# Side-chain preferences of an antibody Fv against a Burkholderia helix-turn-helix protein

An arginine on one helix of the target, a helix-turn-helix domain-containing protein from Burkholderia, hydrogen bonds to the backbone of both chains of the starting antibody Fv. Around it lies a largely helical surface of hydrophobic side chains and further arginines. All structures and outcomes described here are computed predictions, and none has been tested by experiment.

Target sequence: MEAPFFERTPSERVRVAATWIAANIERHITIAQAATVAAMSERSFARHFSRTFGMPPVDYIARTRLMRARYLLASTELSIKSVARHSGFGSGEHLARTFRRMLGQSPTEYRRRATTEKVAETC

Starting design: VH: EVQLVQSGAEVKKPGESLKISCKGSGYTFTSYWIGWVRQMPGKGLEWMGIINPGDSDTRYSPSFQGQVTISADKSITTAYLQWSSLKASDTAMYYCARTEFFMYFDYWGQGTLVTVSS VL: DIVMTQTPLSSPVTLGQPASISCRSSQSFVAPFLAQFVSWLQQRPGQPPRLLIYDVSNRASGVPDRFSGSGAGTDFTLKISRVEAEDVGVYYCMQSLGMPYTFGGGTKVEIK

Predicted structure:
Amino acid sequence: MEAPFFERTPSERVRVAATWIAANIERHITIAQAATVAAMSERSFARHFSRTFGMPPVDYIARTRLMRARYLLASTELSIKSVARHSGFGSGEHLARTFRRMLGQSPTEYRRRATTEKVAETC
Amino acid sequence: EVQLVQSGAEVKKPGESLKISCKGSGYTFTSYWIGWVRQMPGKGLEWMGIINPGDSDTRYSPSFQGQVTISADKSITTAYLQWSSLKASDTAMYYCARTEFFMYFDYWGQGTLVTVSS
Amino acid sequence: DIVMTQTPLSSPVTLGQPASISCRSSQSFVAPFLAQFVSWLQQRPGQPPRLLIYDVSNRASGVPDRFSGSGAGTDFTLKISRVEAEDVGVYYCMQSLGMPYTFGGGTKVEIK
Repeated sequence: MEAPFFERTPSERVRVAATWIAANIERHITIAQAATVAAMSERSFARHFSRTFGMPPVDYIARTRLMRARYLLASTELSIKSVARHSGFGSGEHLARTFRRMLGQSPTEYRRRATTEKVAETC
Repeated sequence: EVQLVQSGAEVKKPGESLKISCKGSGYTFTSYWIGWVRQMPGKGLEWMGIINPGDSDTRYSPSFQGQVTISADKSITTAYLQWSSLKASDTAMYYCARTEFFMYFDYWGQGTLVTVSS
Repeated sequence: DIVMTQTPLSSPVTLGQPASISCRSSQSFVAPFLAQFVSWLQQRPGQPPRLLIYDVSNRASGVPDRFSGSGAGTDFTLKISRVEAEDVGVYYCMQSLGMPYTFGGGTKVEIK
């Protein structure tokens, strides 16, 4: 039997907010909304989140969006524009810029490499 | 070829300091985080922490916060794990491994055996 | 902390027969793309760990196709379709969704 949410530790509450972030990553989300999910002020949320996840909530959101984009690039044929929309980026340009900055390559290059690597493994 | 080469085995006494190393080669060192993992004799794997060698952003497991220091010198493509005062319970194999974006550890060092005994 | 619970702890297998290793997380990876934070490692006797499977089901470079991974939610599985002598060792699941990163307790695969 799980304890009522208000009796959960701060760590447990921020983990619930992290799950909510992932479930809503396609939409516009704010730190204020995530803090509300954790039943905390924004300042308390940022502190406990950083202790629990080793990164600020903003970085966690960015990482989550990139991972969803990476997943969609490798597993679908969606256009870059569509991948950006389904990953919570505002545009294909924002996705491409962030993808290059964080992963050192364009979304198109990543898709090509991921497809090539799968073919090489089957040969 | 990506390689992580660790410093050699160490035999130490309780209370001594120690700094072990992990040298990366065959890739752009500052593009990946380096993690440290402990394996106590006959036991499983424990994540200790990670460092971004590009800016020294360092994150620790709560179990190891304050117990060890993780650092890196990007000019020689080397990450370090160090203790200011070793305990017998620090006897273990220590691995370094690299990761991109906190996803998975794709390459591992060969390990450094640290033995701490009176 | 996200706890990763592996079963079985030991899996003695007849050469050429399949092996299956289960990993259950204490938190659900509700969105399918979060499973990208689940990976599997192989540690052969006397050797460092080696990445086997990343992103739930993708084989790392040089890993034979007899290894496969699957899973969603809280339940993840590593399968070896036909165990060979070189597959002896300990297998670990790992999550990197949240810090601290955590490993399963390990499953020892051995030939009986």

Binder residues carry the prefix H: or L: for the heavy or light chain, target residues carry none, and numbering is sequential along each chain. The arginine above is R63. Each design is made from the running best, initially the starting design, and is compared with it.

(1) The first mutation is Q to G at position L:36, in CDR-L1, and in predicted binding the variant is improved. The glutamine hydrogen bonds to R70 and the backbone of M67 and lies against Y71, whereas glycine only grazes M67. Lost contacts do not explain a gain, although glycine may relieve crowding or allow the loop a more favorable backbone conformation. This design becomes the running best.

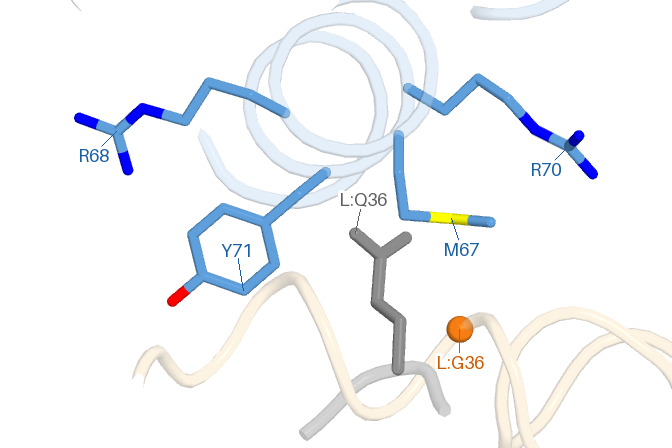
Q to G at position L:36 beside M67, R70 and Y71, with the old side chain in gray, the new residue in orange and the target's residues in blue. In every panel, a dashed line is a polar contact in that particular model; a bond that most other predictions lack is treated as absent in the text.

(2) Where R to M is made at position H:59, in CDR-H2, predicted affinity falls steeply. The arginine donates a hydrogen bond to the backbone of G54, in a target loop, while the variant cannot be placed on the target with confidence. Methionine is also long and flexible, but its side chain has no donor, which may account for the loss. H:R59 is retained.

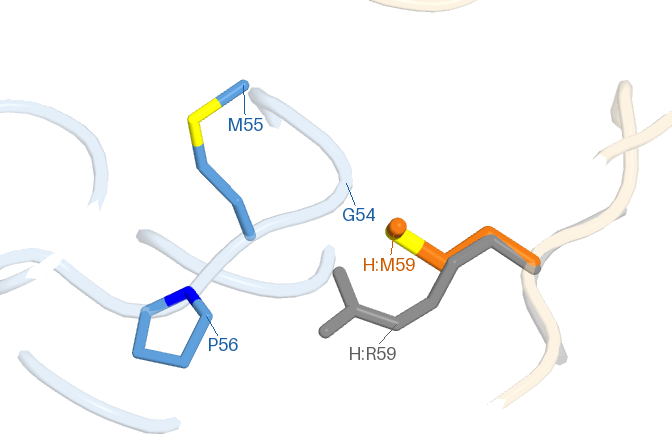
R to M at position H:59, laid onto the earlier design's pose near G54, M55 and P56.

(3) With R to V at the same position, H:59, modelled binding goes down sharply. Valine is short and nonpolar and cannot reproduce the bond to G54, and again no reliable pose emerges. The failure of both a long and a short hydrophobic residue suggests that arginine's charged, hydrogen-bonding tip matters here.

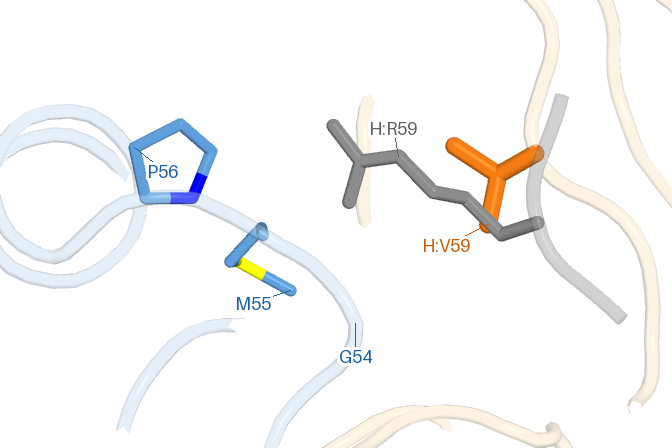
R to V at position H:59, with G54, M55 and P56.

(4) The next design carries F to V at position H:101, in CDR-H3, and its computed binding is essentially unchanged. The phenylalanine rests against A62, R63 and M102. Valine gives up A62, stays in contact with R63 and M102, and adds a hydrogen bond from its backbone to R63, which may offset the smaller hydrophobic surface. The running best keeps phenylalanine.

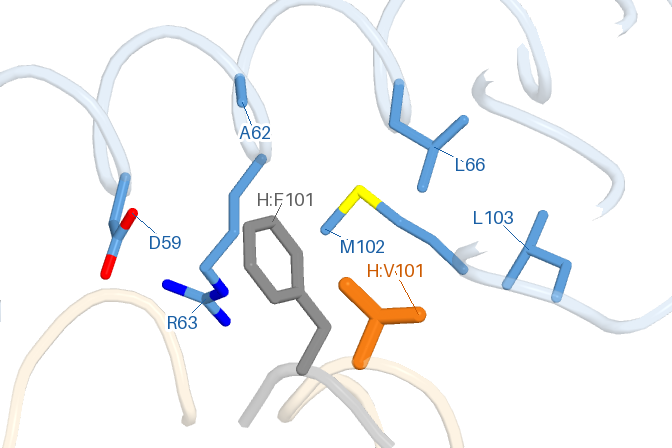
F to V at position H:101, among A62, R63, L66, M102 and L103.

(5) Where R to Q at position H:59 is combined with E to W at position H:100, in CDR-H3, expected affinity drops a long way. In the running best, the arginine bonds to G54 and the glutamate touches L103; the variant has no dependable pose for comparison. Glutamine can donate hydrogen bonds but lacks arginine's reach and charge, and tryptophan replaces an acid with a bulky ring. Either could be responsible, and neither is kept.

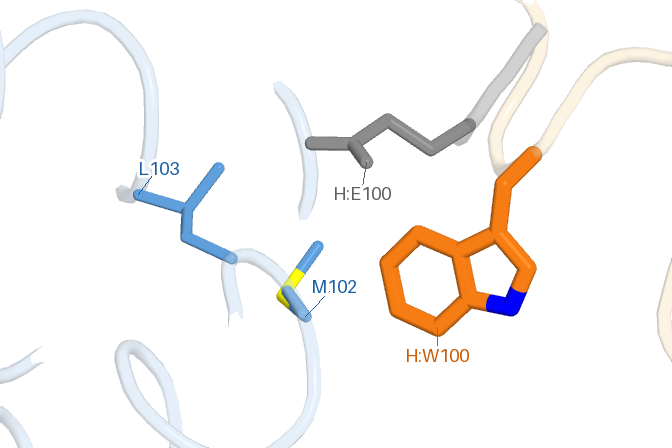
E to W at position H:100, near M102 and L103.

(6) With F to Y at position H:101 and G to Y at position L:98, in CDR-L3, predicted binding goes down heavily. Beforehand, H:F101 meets A62, R63 and M102, and L:G98 just brushes F53. The variant's placement is too uncertain to give new contacts. A hydroxyl may be unwelcome near M102, or a large ring may not fit in place of glycine, but the paired mutations leave this open. Both are set aside.

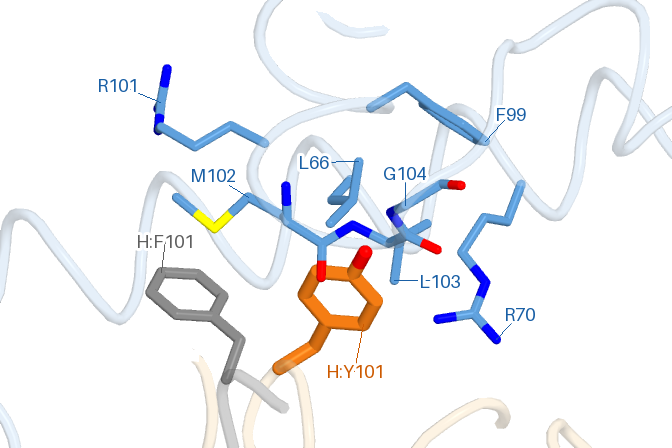
F to Y at position H:101, laid onto the earlier design's pose near L66, R70, M102 and L103.

(7) This design pairs F to A at position L:33 with F to Y at position L:37, both in CDR-L1, and its modelled binding is severely impaired. L:F33 nestles among I25, T64, M67, R68 and Y71, while L:F37 leans on R63 and M67. No trustworthy pose is obtained after the mutations. Alanine would leave much of that hydrophobic patch uncovered, a plausible cause, though the added hydroxyl at L:37 may contribute. Both phenylalanines stay.

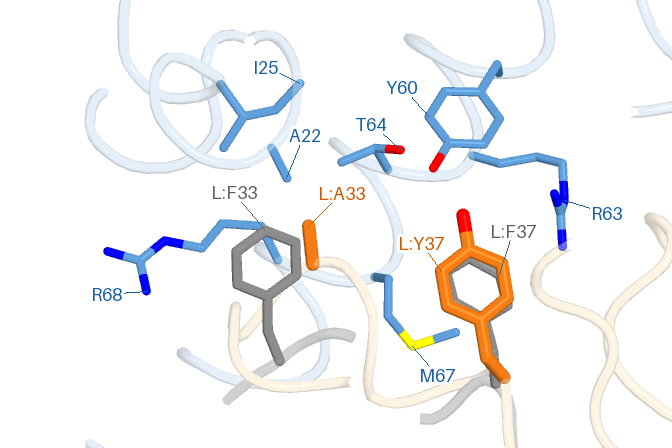
F to A at position L:33 and F to Y at position L:37, laid onto the earlier design's pose near I25, R63, T64, M67 and R68.

(8) Where T to S at position H:99 and M to T at position H:103 are made together in CDR-H3, predicted affinity climbs substantially. Neither residue at H:99 makes a persistent contact with the target. H:M103 spreads across L66, M67 and R70, whereas the threonine in this design touches only M67, and the framework residue L:I2 gains a contact with F53. Smaller side chains may let the Fv seat more comfortably, but the credit cannot be divided. Both mutations enter the running best, alongside L:G36.

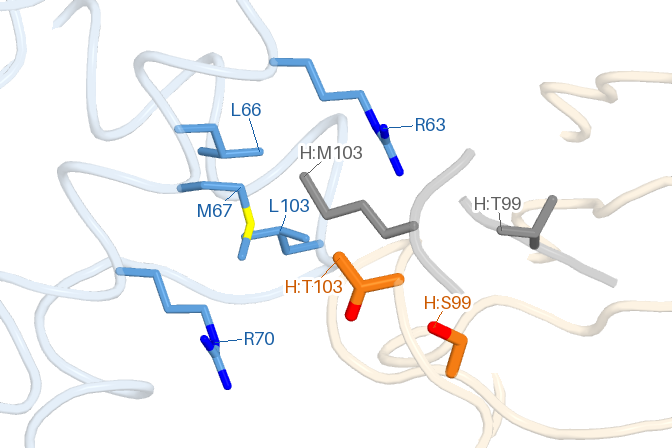
M to T at position H:103 and T to S at position H:99, with L66, M67 and R70.

(9) With Q to Y at position L:27, in CDR-L1, computed binding goes up. The glutamine contacts R15 and F53 and hydrogen bonds to T19. Tyrosine preserves these interactions, reaches A18 and also bonds to the backbone of T19. A broad ring tipped with a hydroxyl appears to suit a patch that offers both nonpolar surface and polar partners. L:Y27 is carried forward.

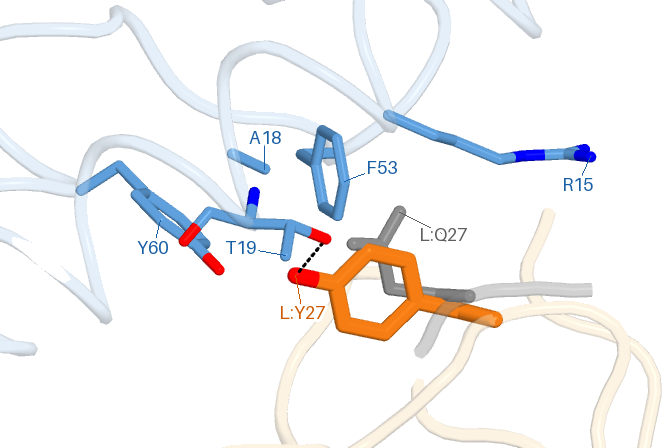
Q to Y at position L:27, among R15, A18, T19 and F53.

(10) The variant with Y to K at position L:54, in the framework, is about unchanged in expected binding. The tyrosine makes only glancing contact with E117 and E121, while lysine forms salt bridges with both. Such pairs may do little more than repay the cost of displacing water and ordering flexible side chains. The mutation is not adopted.

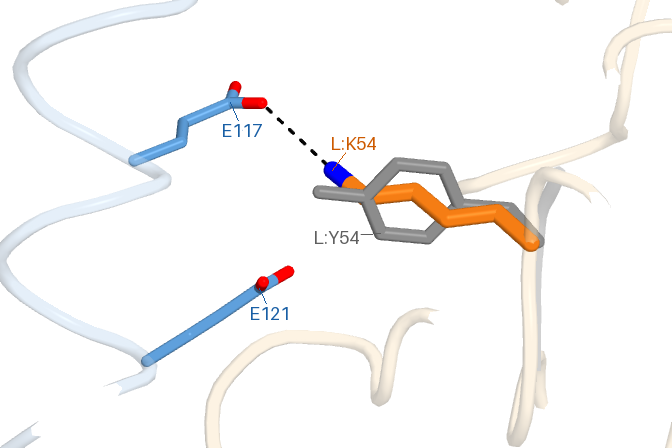
Y to K at position L:54, beside E117 and E121.

(11) Where E to G is made at position H:100, predicted affinity declines. In the present running best, the glutamate forms salt bridges with R70 and R113; glycine loses these and scarcely reaches L103. The result suggests that an acid is useful beside these arginines, although glycine may also loosen CDR-H3. H:E100 remains.

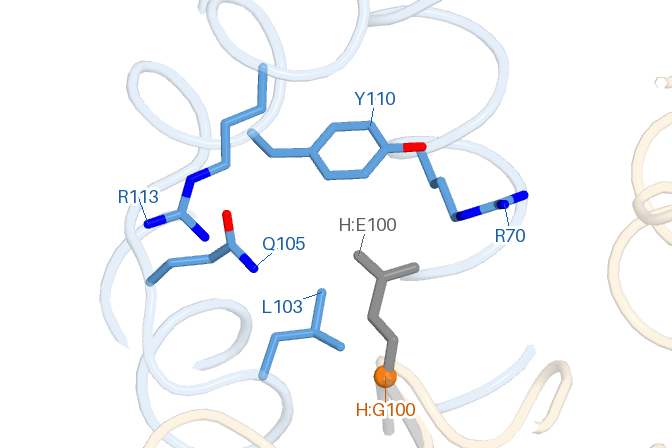
E to G at position H:100, with R70, L103 and R113.

(12) With F to Y at position L:33 and F to T at position L:37, modelled binding goes down. The tyrosine keeps most of the ring's contacts and hydrogen bonds to the backbone of A22, but loses I25. Threonine touches M67, as L:F37 does. Elsewhere, L:L34 gains contact with M67 as H:T103 loses it, and L:Y27 parts from A18 and the backbone of T19. The new hydrogen bond seems insufficient to pay for these shifts, which either mutation could cause. The running best stands.

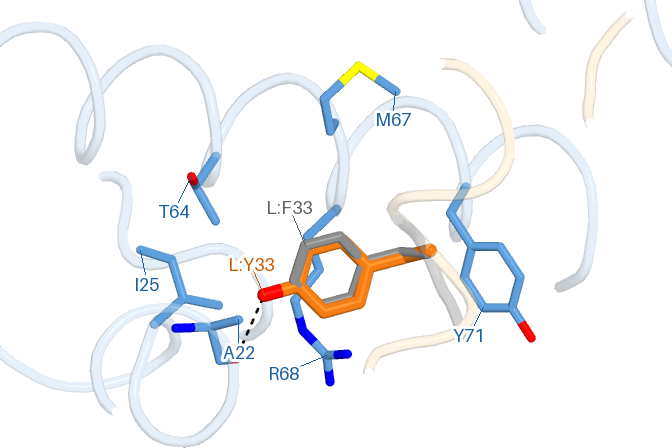
F to Y at position L:33, among A22, I25, T64, M67, R68 and Y71.

(13) The design with L to F at position L:97, in CDR-L3, is greatly impaired in predicted binding. Local contacts do not explain this, since both residues lie against Y60 and bond to R63 through their backbone. Farther away, L:L34 gains A22, while L:Y27 loses A18, F53 and its bond to the backbone of T19. The larger ring may displace neighboring CDR-L1. Leucine is retained.

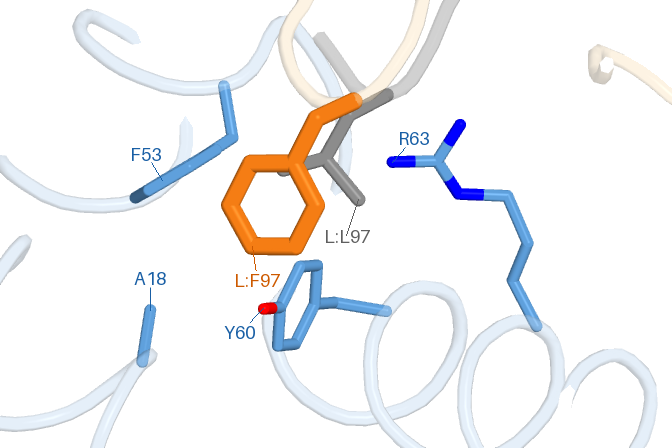
L to F at position L:97, with A18, F53, Y60 and R63.

(14) Where F to L is made at position L:37, computed affinity falls. Leucine keeps the contact with M67 and adds R63, the backbone of H:F102 bonds to R63, and L:L34 reaches M67. However, L:Y27 again loses A18, F53 and the backbone of T19. The phenylalanine may help to hold CDR-L1 in position, a role that the added contacts apparently cannot replace, and it is kept.

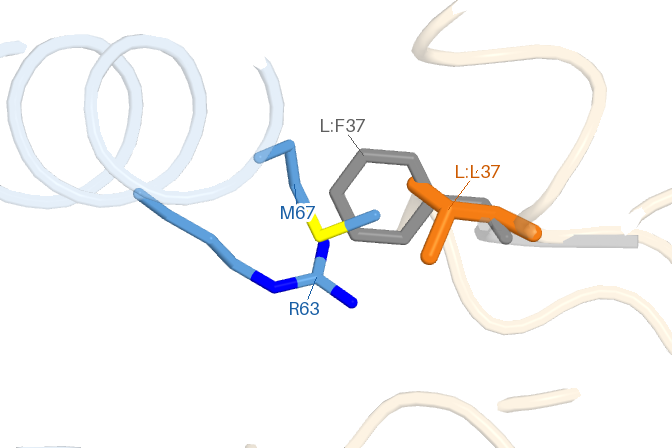
F to L at position L:37, beside R63 and M67.

The best design overall is design 9, which differs from the start by L:G36, H:S99, H:T103 and L:Y27. It is predicted to bind far better than the starting design, and its interface is modelled with confidence.

Final design: VH: EVQLVQSGAEVKKPGESLKISCKGSGYTFTSYWIGWVRQMPGKGLEWMGIINPGDSDTRYSPSFQGQVTISADKSITTAYLQWSSLKASDTAMYYCARSEFFTYFDYWGQGTLVTVSS VL: DIVMTQTPLSSPVTLGQPASISCRSSYSFVAPFLAGFVSWLQQRPGQPPRLLIYDVSNRASGVPDRFSGSGAGTDFTLKISRVEAEDVGVYYCMQSLGMPYTFGGGTKVEIK

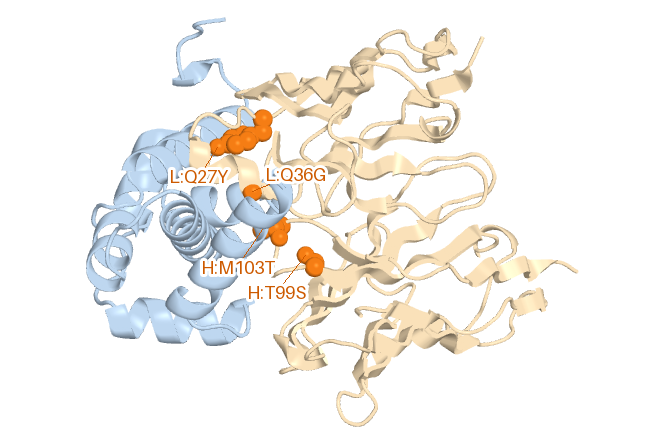
The whole final complex, with the target in pale blue, the binder in pale orange and the side chains that differ from the start as orange spheres.

The predictions favor a binder that covers the hydrophobic surface around M67 and gives the nearby arginines polar partners. L:F33 occupies the patch formed by A22, I25, T64, M67, R68 and Y71, and L:F37 adjoins it at M67, where phenylalanine fares better than leucine. H:F101 extends the cover to L66, M102 and L103, although valine does about as well in an earlier background. At L:27, tyrosine supplies both a ring for R15, A18 and F53 and hydrogen bonds for T19. R63 is met by the backbone of L:S96 and L:L97, R70 by the acids H:E100 and L:D55, and R113 by H:E100.

The predictions also favor compact residues: glycine at L:36 and, as a pair, serine at H:99 with threonine at H:103. Arginine is best left at H:59, since every design replacing it fares much worse, even though it shows no direct contact in the final interface. Mutations to avoid include removal of the acid at H:100, phenylalanine at L:97, the paired tyrosines at H:101 and L:98, and the joint replacements tried at L:33 and L:37. Added contacts alone do not raise predicted affinity: salt bridges to E117 and E121 bring no clear benefit, and designs that gain contacts while loosening L:Y27 all fall behind.